# Fitting a minibinder to a bacterial Smr domain

How can a small helical protein cover a hydrophobic patch bordered by lysines? The patch offers nonpolar surface to bury, but the charges around it need either water or a polar partner. This site belongs to a bacterial Smr domain-containing protein.

Target sequence: MNEKSGDYFELPIDGILDLHTFSPKEVKTLIPDYIDACLEKNILNIRIIHGKGTGVLRTIVHSILKKHPSVQSFRLDPEPGSSWGATLVQLKKND

Starting minibinder, 90 residues: SVTLTIDEVKELAGLIDPAIKRHRKEAKKSKAEKELLKLVDKAQALYDKLVEMIKGYPAGGYTTDQDMDVIFDIVEVFNQIEATLAAAAQ

Structure prediction before any mutation:
Amino acid sequence: MNEKSGDYFELPIDGILDLHTFSPKEVKTLIPDYIDACLEKNILNIRIIHGKGTGVLRTIVHSILKKHPSVQSFRLDPEPGSSWGATLVQLKKND
Amino acid sequence: SVTLTIDEVKELAGLIDPAIKRHRKEAKKSKAEKELLKLVDKAQALYDKLVEMIKGYPAGGYTTDQDMDVIFDIVEVFNQIEATLAAAAQ
């Protein structure tokens, strides 16, 4: 079928988006595109893994989510002791 | 495209500046000191550039694409520092 690969089309659409494998500059298009793909599959709960780090990427992710019309709400994953740092996103149902 | 308010950039500055200082201390204790200090100096230069670029923005202003490119470059350098520290610790 596809002889070419090497972009985010290979990412499973299962509600978990791990940003660690992407360059930071890809985030601005990746997150909206992933949300759209999840909505097509009627997946309304997404977990975005951005890491703890310095919090800079987290802040950027949250800014994108605040502006996206399909996002109902989001919050930091409350899991104590998590080494990953993640944000839980609730999407609006289309219909 | 992504933009941030100037208040959000000030929040980021409060994260970036202490992180640069911490990484500099870590670099001086690492067997990869020379490599790490070059990366820390690069992060510092990018941060100083960002501060100058947004100097005088009004309250409620927004970043440009050029400002965002600098912010993303800082994130990339931090990722490189963290990877280098992890490799040196093995």

All structures and outcomes here were predicted by computation, with no binding measurements behind them.

The target's patch included Pro24, Val56, Ile60 and Ile64, flanked by Lys25, Lys28, Lys66, Lys67 and a loop from Gly53 to Gly55. The binder met it with helices 1 and 3 and its N-terminal loop. Each step mutated the best design so far. Mutations were always in the binder, and target residues are labelled as such.

1. His23 in helix 1, which had no lasting target contact, was mutated to Phe. The predicted effect was positive, and this became the best design so far. Phe23 rested against target Thr54, while binder Glu8 lost its salt bridge to target Lys66. The nonpolar ring probably helped by covering more of the target's loop.

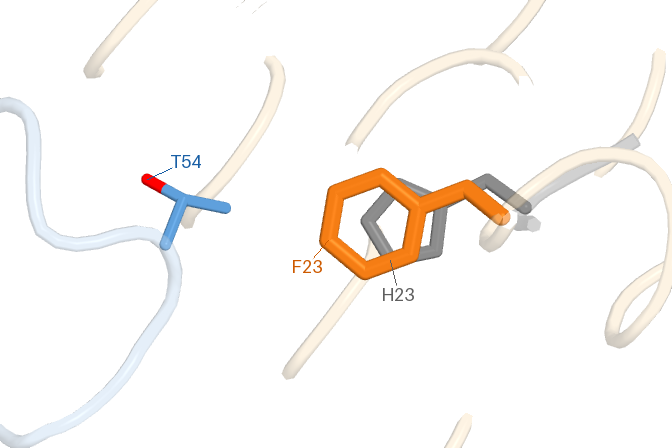
His23 to Phe beside target Thr54, with the old side chain gray, the new one orange and the target blue. Dashes in these pictures mark polar contacts in a single prediction; the text goes by what most predictions agree on, which may be fewer bonds.

2. Asp69 and Asp73 in helix 3 both became Tyr. Asp69 had grazed target Lys25, and Asp73 had formed a salt bridge with it. The pair was expected to reduce affinity and was dropped. Neither tyrosine held a contact, and a new hydrogen bond from binder Glu76 to target Ser23 apparently could not replace the charge pairing.

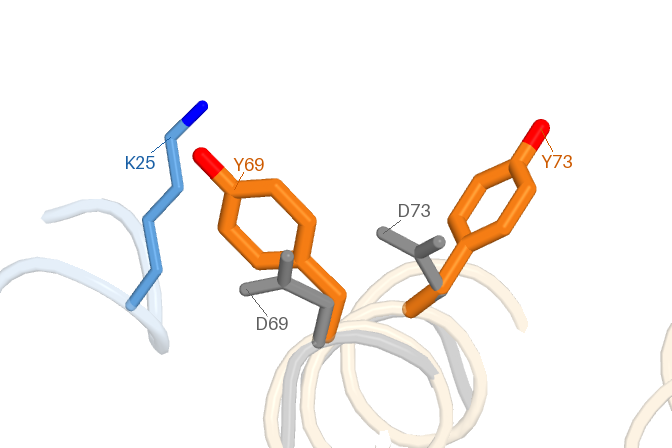
Asp73 to Tyr and Asp69 to Tyr, with target Lys25.

3. Arg22 to Tyr changed a helix 1 residue that brushed target Thr54, while Asp73 to Glu lengthened the partner of target Lys25. The variant scored below the best design so far. Neither replacement engaged the target steadily. The salt bridge may need aspartate's shorter reach, though Tyr22 could share the blame.

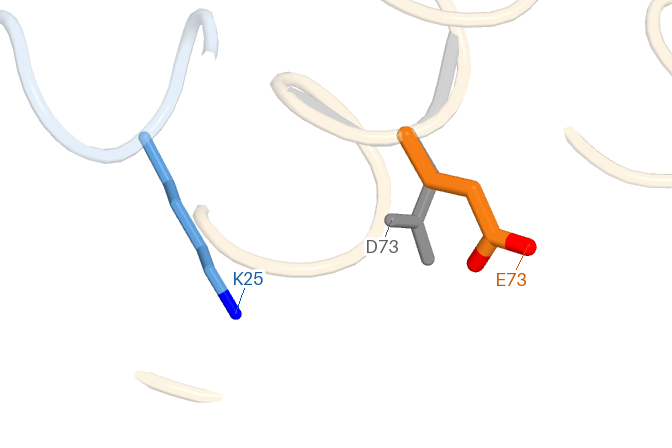
Asp73 to Glu, with target Lys25.

4. Val77, a helix 3 residue without a stable target contact, was mutated to Thr. Predicted affinity hardly moved, so valine stayed. The similarly sized threonine also lay off the interface, which probably explains the tolerance.

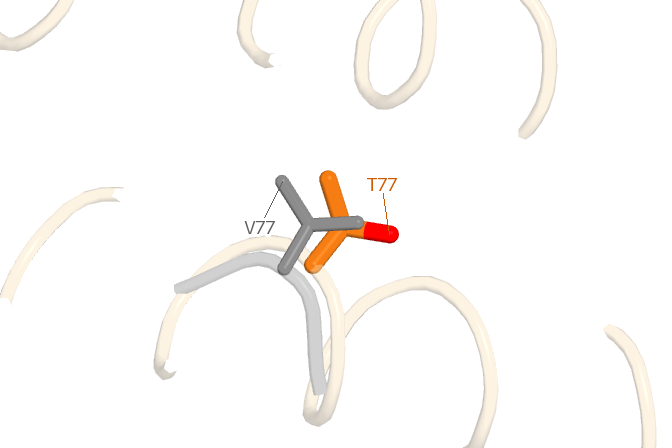
Val77 to Thr, with no target residue near enough to draw.

5. Leu15 to Ala in helix 1 came with Glu76 to Arg in helix 3. Leu15 had covered target Gly55 and Val56, and Glu76 had leaned on target Pro24. The modelled interaction became much weaker. Ala15 only skimmed target Thr54, Arg76 scarcely reached target Pro24, and the salt bridge to target Lys25 passed from binder Asp73 to Asp69. Lost hydrophobic bulk and added positive charge were both plausible causes.

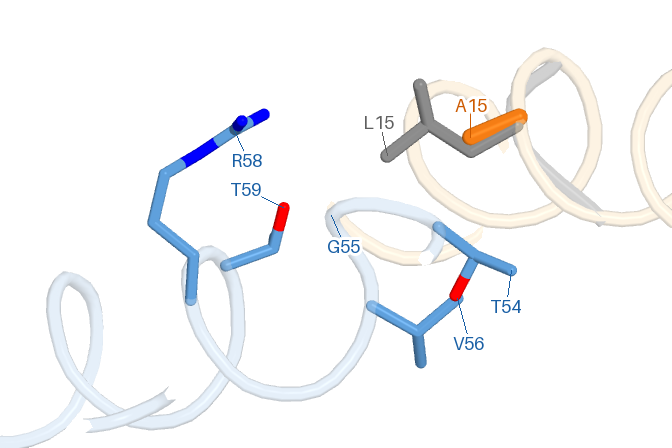
Leu15 to Ala, with target Thr54, Gly55, Val56, Arg58 and Thr59.

6. Val2, in the N-terminal loop against target Lys28 and Ile64, became Ile. The design scored about level with the best so far and was not kept. Isoleucine met the same partners, so its extra carbon seemingly added little.

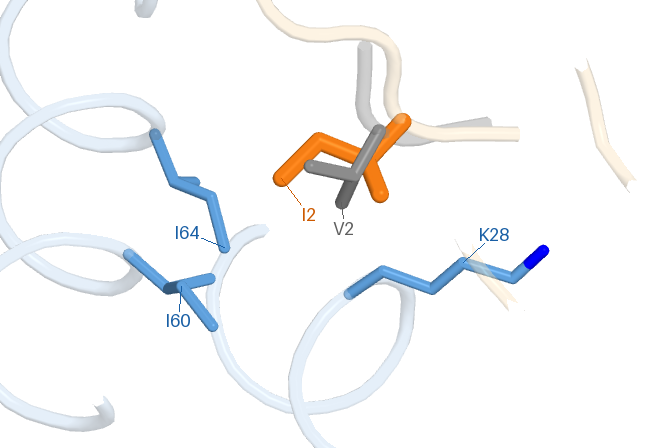
Val2 to Ile, with target Lys28, Ile60 and Ile64.

7. The binder's own Lys25, in helix 1 and without a regular target partner, was mutated to Pro. The predicted effect was neutral, and lysine remained. Proline gained no contact either. It usually strains helices, but no cost was evident here.

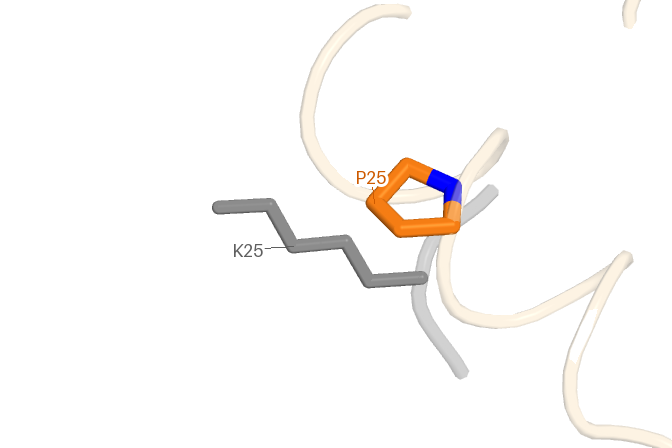
Binder Lys25 to Pro, with no target residue within drawing range.

8. Leu12 to Thr altered a helix 1 residue lying on target Val56 and Thr59. By the model, this design was less likely to bind. Threonine only brushed those residues, suggesting that a short, polar side chain could not fill leucine's space.

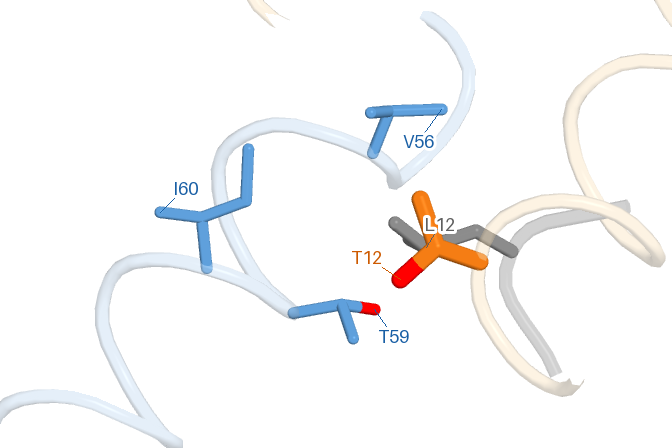
Leu12 to Thr, with target Val56, Thr59 and Ile60.

9. Glu8 in helix 1, by now hydrogen-bonded to target Ser63, became Gln. The mutation was expected to reduce affinity. Gln8 lacked that bond and made only glancing contact with target Ser63 and Lys66. A carboxylate probably suited this spot as a stronger hydrogen-bond acceptor that also complements nearby lysines.

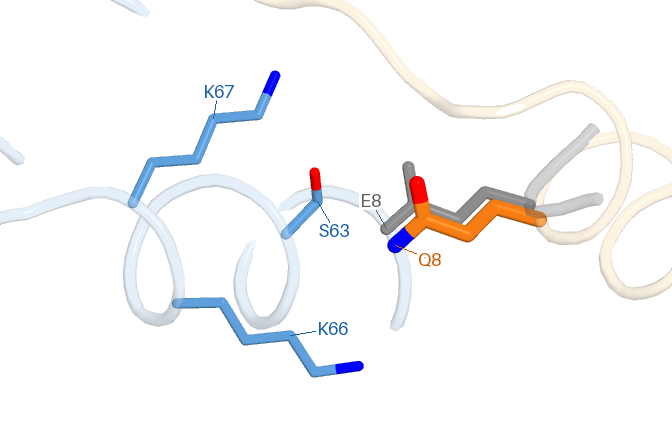
Glu8 to Gln, with target Ser63, Lys66 and Lys67.

10. Thr3 to Glu was combined with Glu11 to Gln. The loop backbone at Thr3 had hydrogen-bonded to target Lys67, and Glu11 in helix 1 had grazed target Thr59. The modelled interaction was essentially unchanged, and neither mutation was retained. Both contacts persisted, as is reasonable for a backbone bond and a marginal touch.

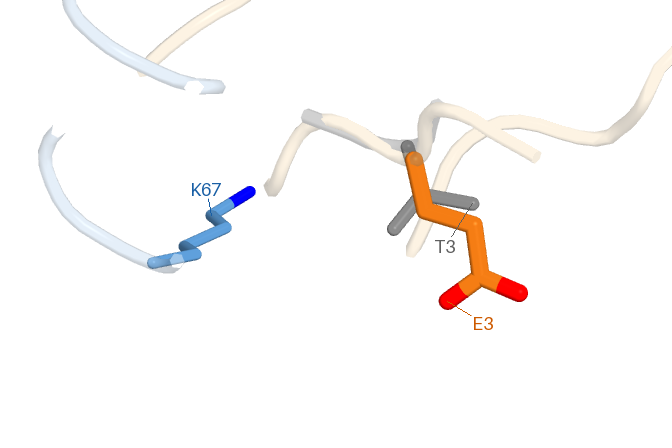
Thr3 to Glu, with target Lys67.

11. Thr3 to Trp changed the same partner of target Lys67, and Ala19 to His enlarged a helix 1 residue resting on target Thr54. The predicted effect was negative. Trp3 lay against target Lys28 instead, while His19 stayed on target Thr54 and hydrogen-bonded to its backbone. Binder Ser1 gained a backbone hydrogen bond to target Lys28, and binder Asp69 a salt bridge to target Lys25, but binder Val2 left target Lys28 and Ile64. Rearranging the loop may have cost more than the new bonds repaid, although neither mutation was tested alone.

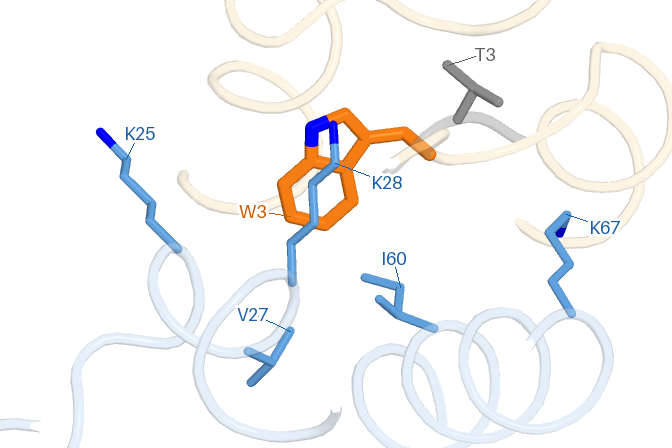
Thr3 to Trp, with target Lys25, Val27, Lys28, Ile60 and Lys67.

12. Glu82 in helix 3, lightly touching target Gly53 and Thr54, was mutated to Arg. This scored below the best design so far. Arginine touched the same residues just as lightly, so contacts did not explain the result. Positive charge may have been unwelcome here.

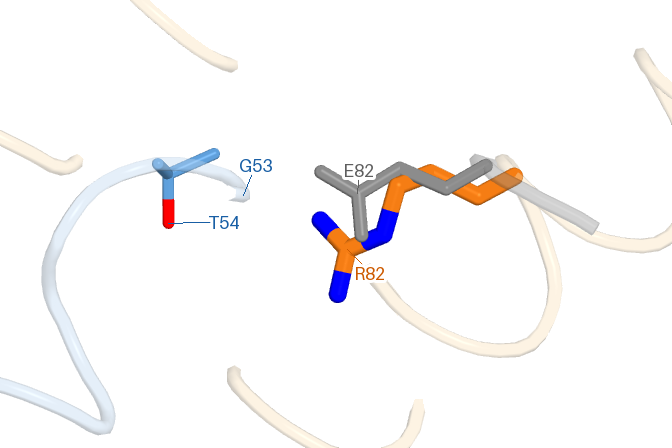
Glu82 to Arg, with target Gly53 and Thr54.

13. Glu11 to Ser accompanied Phe72 to Ile. Glu11 had skimmed target Thr59, while Phe72 in helix 3 had spanned target Pro24, Lys25 and Ile60. The modelled interaction weakened. Ser11 held no contact, and Ile72 no longer reached target Ile60. Binder Leu15 came off target Val56 and binder Glu8 lost its hydrogen bond, though new ones joined binder Thr3 to target Ser63 and Lys67, and binder Glu76 to target Ser23. Losing the ring was the likelier cause, since position 11 had tolerated change.

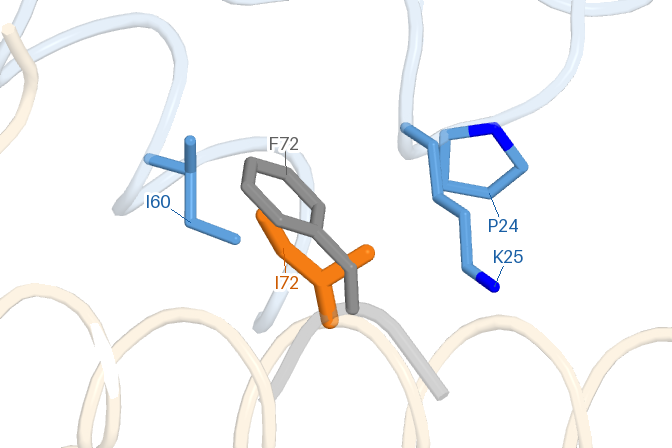
Phe72 to Ile, with target Pro24, Lys25 and Ile60.

14. Glu11 to Arg and Glu82 to Met replaced acids that had grazed target Thr59 and target Gly53 and Thr54, respectively. Expected affinity stayed about the same, and both glutamates were kept. Arg11 found no steady partner, while Met82 settled against target Gly53, apparently too peripheral a contact to matter.

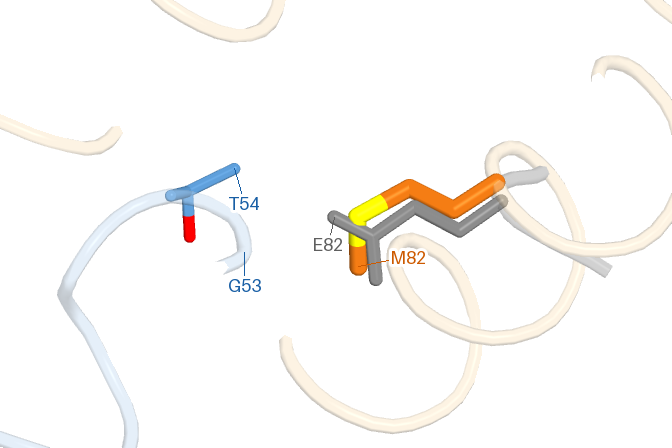
Glu82 to Met, with target Gly53 and Thr54.

15. Val2 to Ile and binder Lys25 to Pro were tried together, the valine having contacted target Lys28 and Ile64 and the lysine nothing consistently. By the model, binding was about as likely as before, and the pair was set aside. Contacts were unchanged, as with each mutation alone.

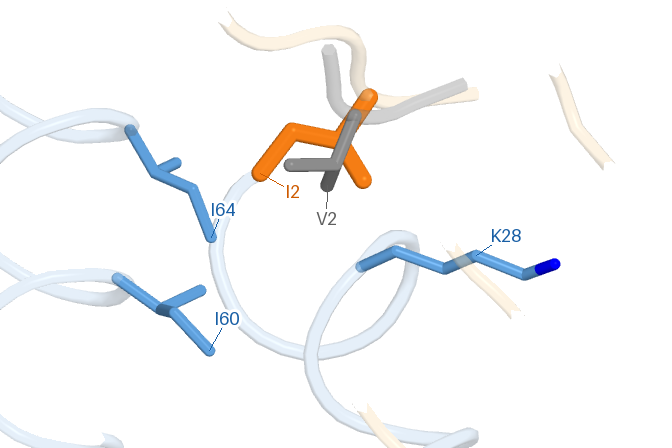
Val2 to Ile, with target Lys28, Ile60 and Ile64.

16. Val75 in helix 3, seated against target Pro24 and Val56, became Gly. The predicted effect was strongly negative. Gly75 hardly reached target Pro24, and binder Leu15 also lost its hold on target Val56. Removing the side chain probably left a cavity in the hydrophobic centre, and glycine may have loosened the helix.

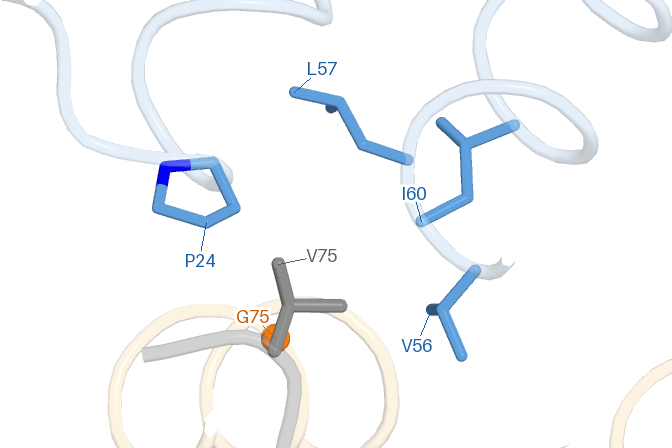
Val75 to Gly, with target Pro24, Val56, Leu57 and Ile60.

17. Phe23 to Glu replaced the ring on target Thr54, and Phe72 to Asp the ring on target Pro24, Lys25 and Ile60. The variant scored far below the best design so far. Glu23 had no lasting contact, while Asp72 kept target Pro24 and formed a salt bridge with target Lys28. Binder Leu15 lost target Val56, and binder Asp73 its bridge to target Lys25. The new ion pair presumably could not offset the lost nonpolar burial, though each mutation's share was unresolved.

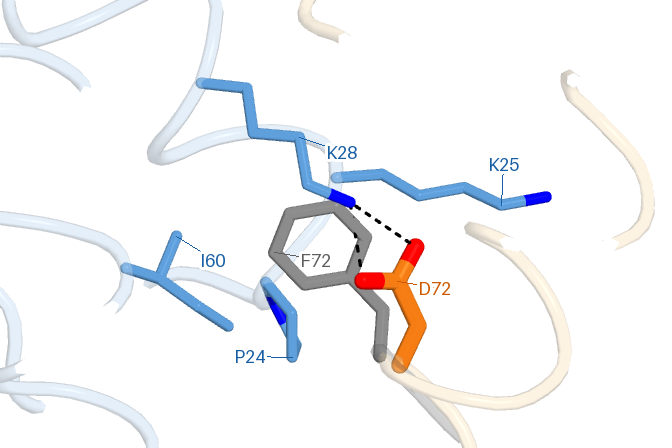
Phe72 to Asp, with target Pro24, Lys25, Lys28 and Ile60.

18. Leu4 to Phe in the N-terminal loop came with Pro58 to Glu in helix 2. Leu4 had brushed target Ser63 and Lys67, and Pro58 had no stable contact. The pair was expected to enhance affinity greatly, making this the best design so far. Phe4 nestled among target Lys28, Ile60, Ser63 and Ile64, while Glu58 stayed off the interface. Binder Leu15 gained target Thr59, and binder Met68 gained target Ile60. Binder Val2 released target Lys28, and the hydrogen bonds from binder Thr3 and Glu8 to target Lys67 and Ser63 disappeared. Burying the ring was the likeliest benefit, but Glu58 could have contributed through charge or helix stability.

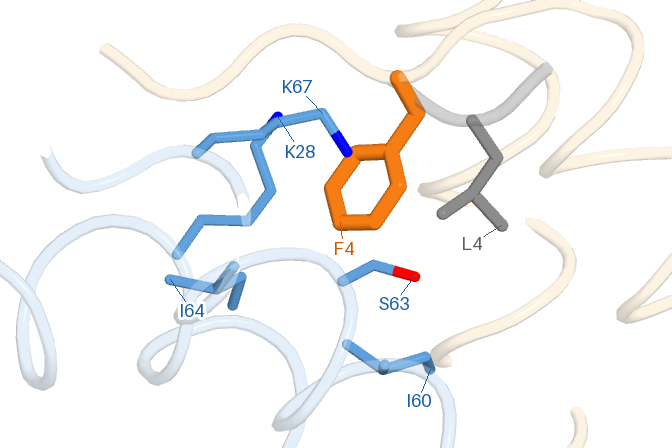
Leu4 to Phe, with target Lys28, Ile60, Ser63, Ile64 and Lys67.

19. Glu82, still just touching target Gly53 and Thr54, was mutated to Met alone. Predicted affinity showed little change, and glutamate stayed. Methionine again lay against target Gly53, which probably offered little surface to bury.

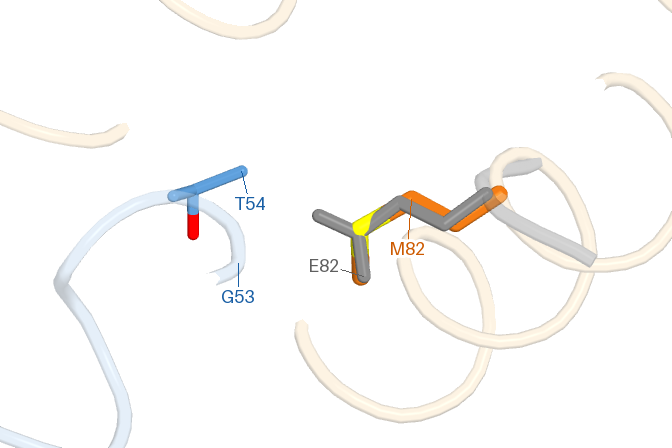
Glu82 to Met, with target Gly53 and Thr54.

The best design overall came from step 18. It carried His23 to Phe, Leu4 to Phe and Pro58 to Glu, scored far above the start, and had a confidently predicted interface.

Final sequence: SVTFTIDEVKELAGLIDPAIKRFRKEAKKSKAEKELLKLVDKAQALYDKLVEMIKGYEAGGYTTDQDMDVIFDIVEVFNQIEATLAAAAQ

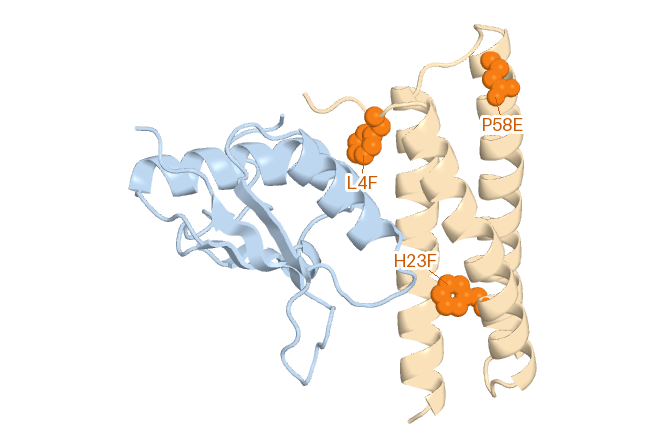
The final complex, with the target pale blue, the binder pale orange and the mutated side chains as orange spheres.

The predictions favor broad nonpolar coverage of this target. Binder Leu12, Leu15, Phe72 and Val75 covered the patch around target Pro24, Val56, Thr59 and Ile60, and every variant that shrank one of them scored lower. Aromatic rings extended the coverage, with Phe23 on target Thr54 and Phe4, introduced alongside Glu58, against target Ile60 and Ile64.

At the rim, the predictions favor acids. In the final model, binder Asp73, Asp65 and Glu8 paired with target Lys25, Lys28 and Lys67, respectively. Binder positions 2, 11, 25 and 77 tolerated some change without benefit. The modelled results argue against small or charged residues in the hydrophobic centre, replacing Asp73 or Glu8, arginine at position 82, and enlarging positions 3 and 19 together.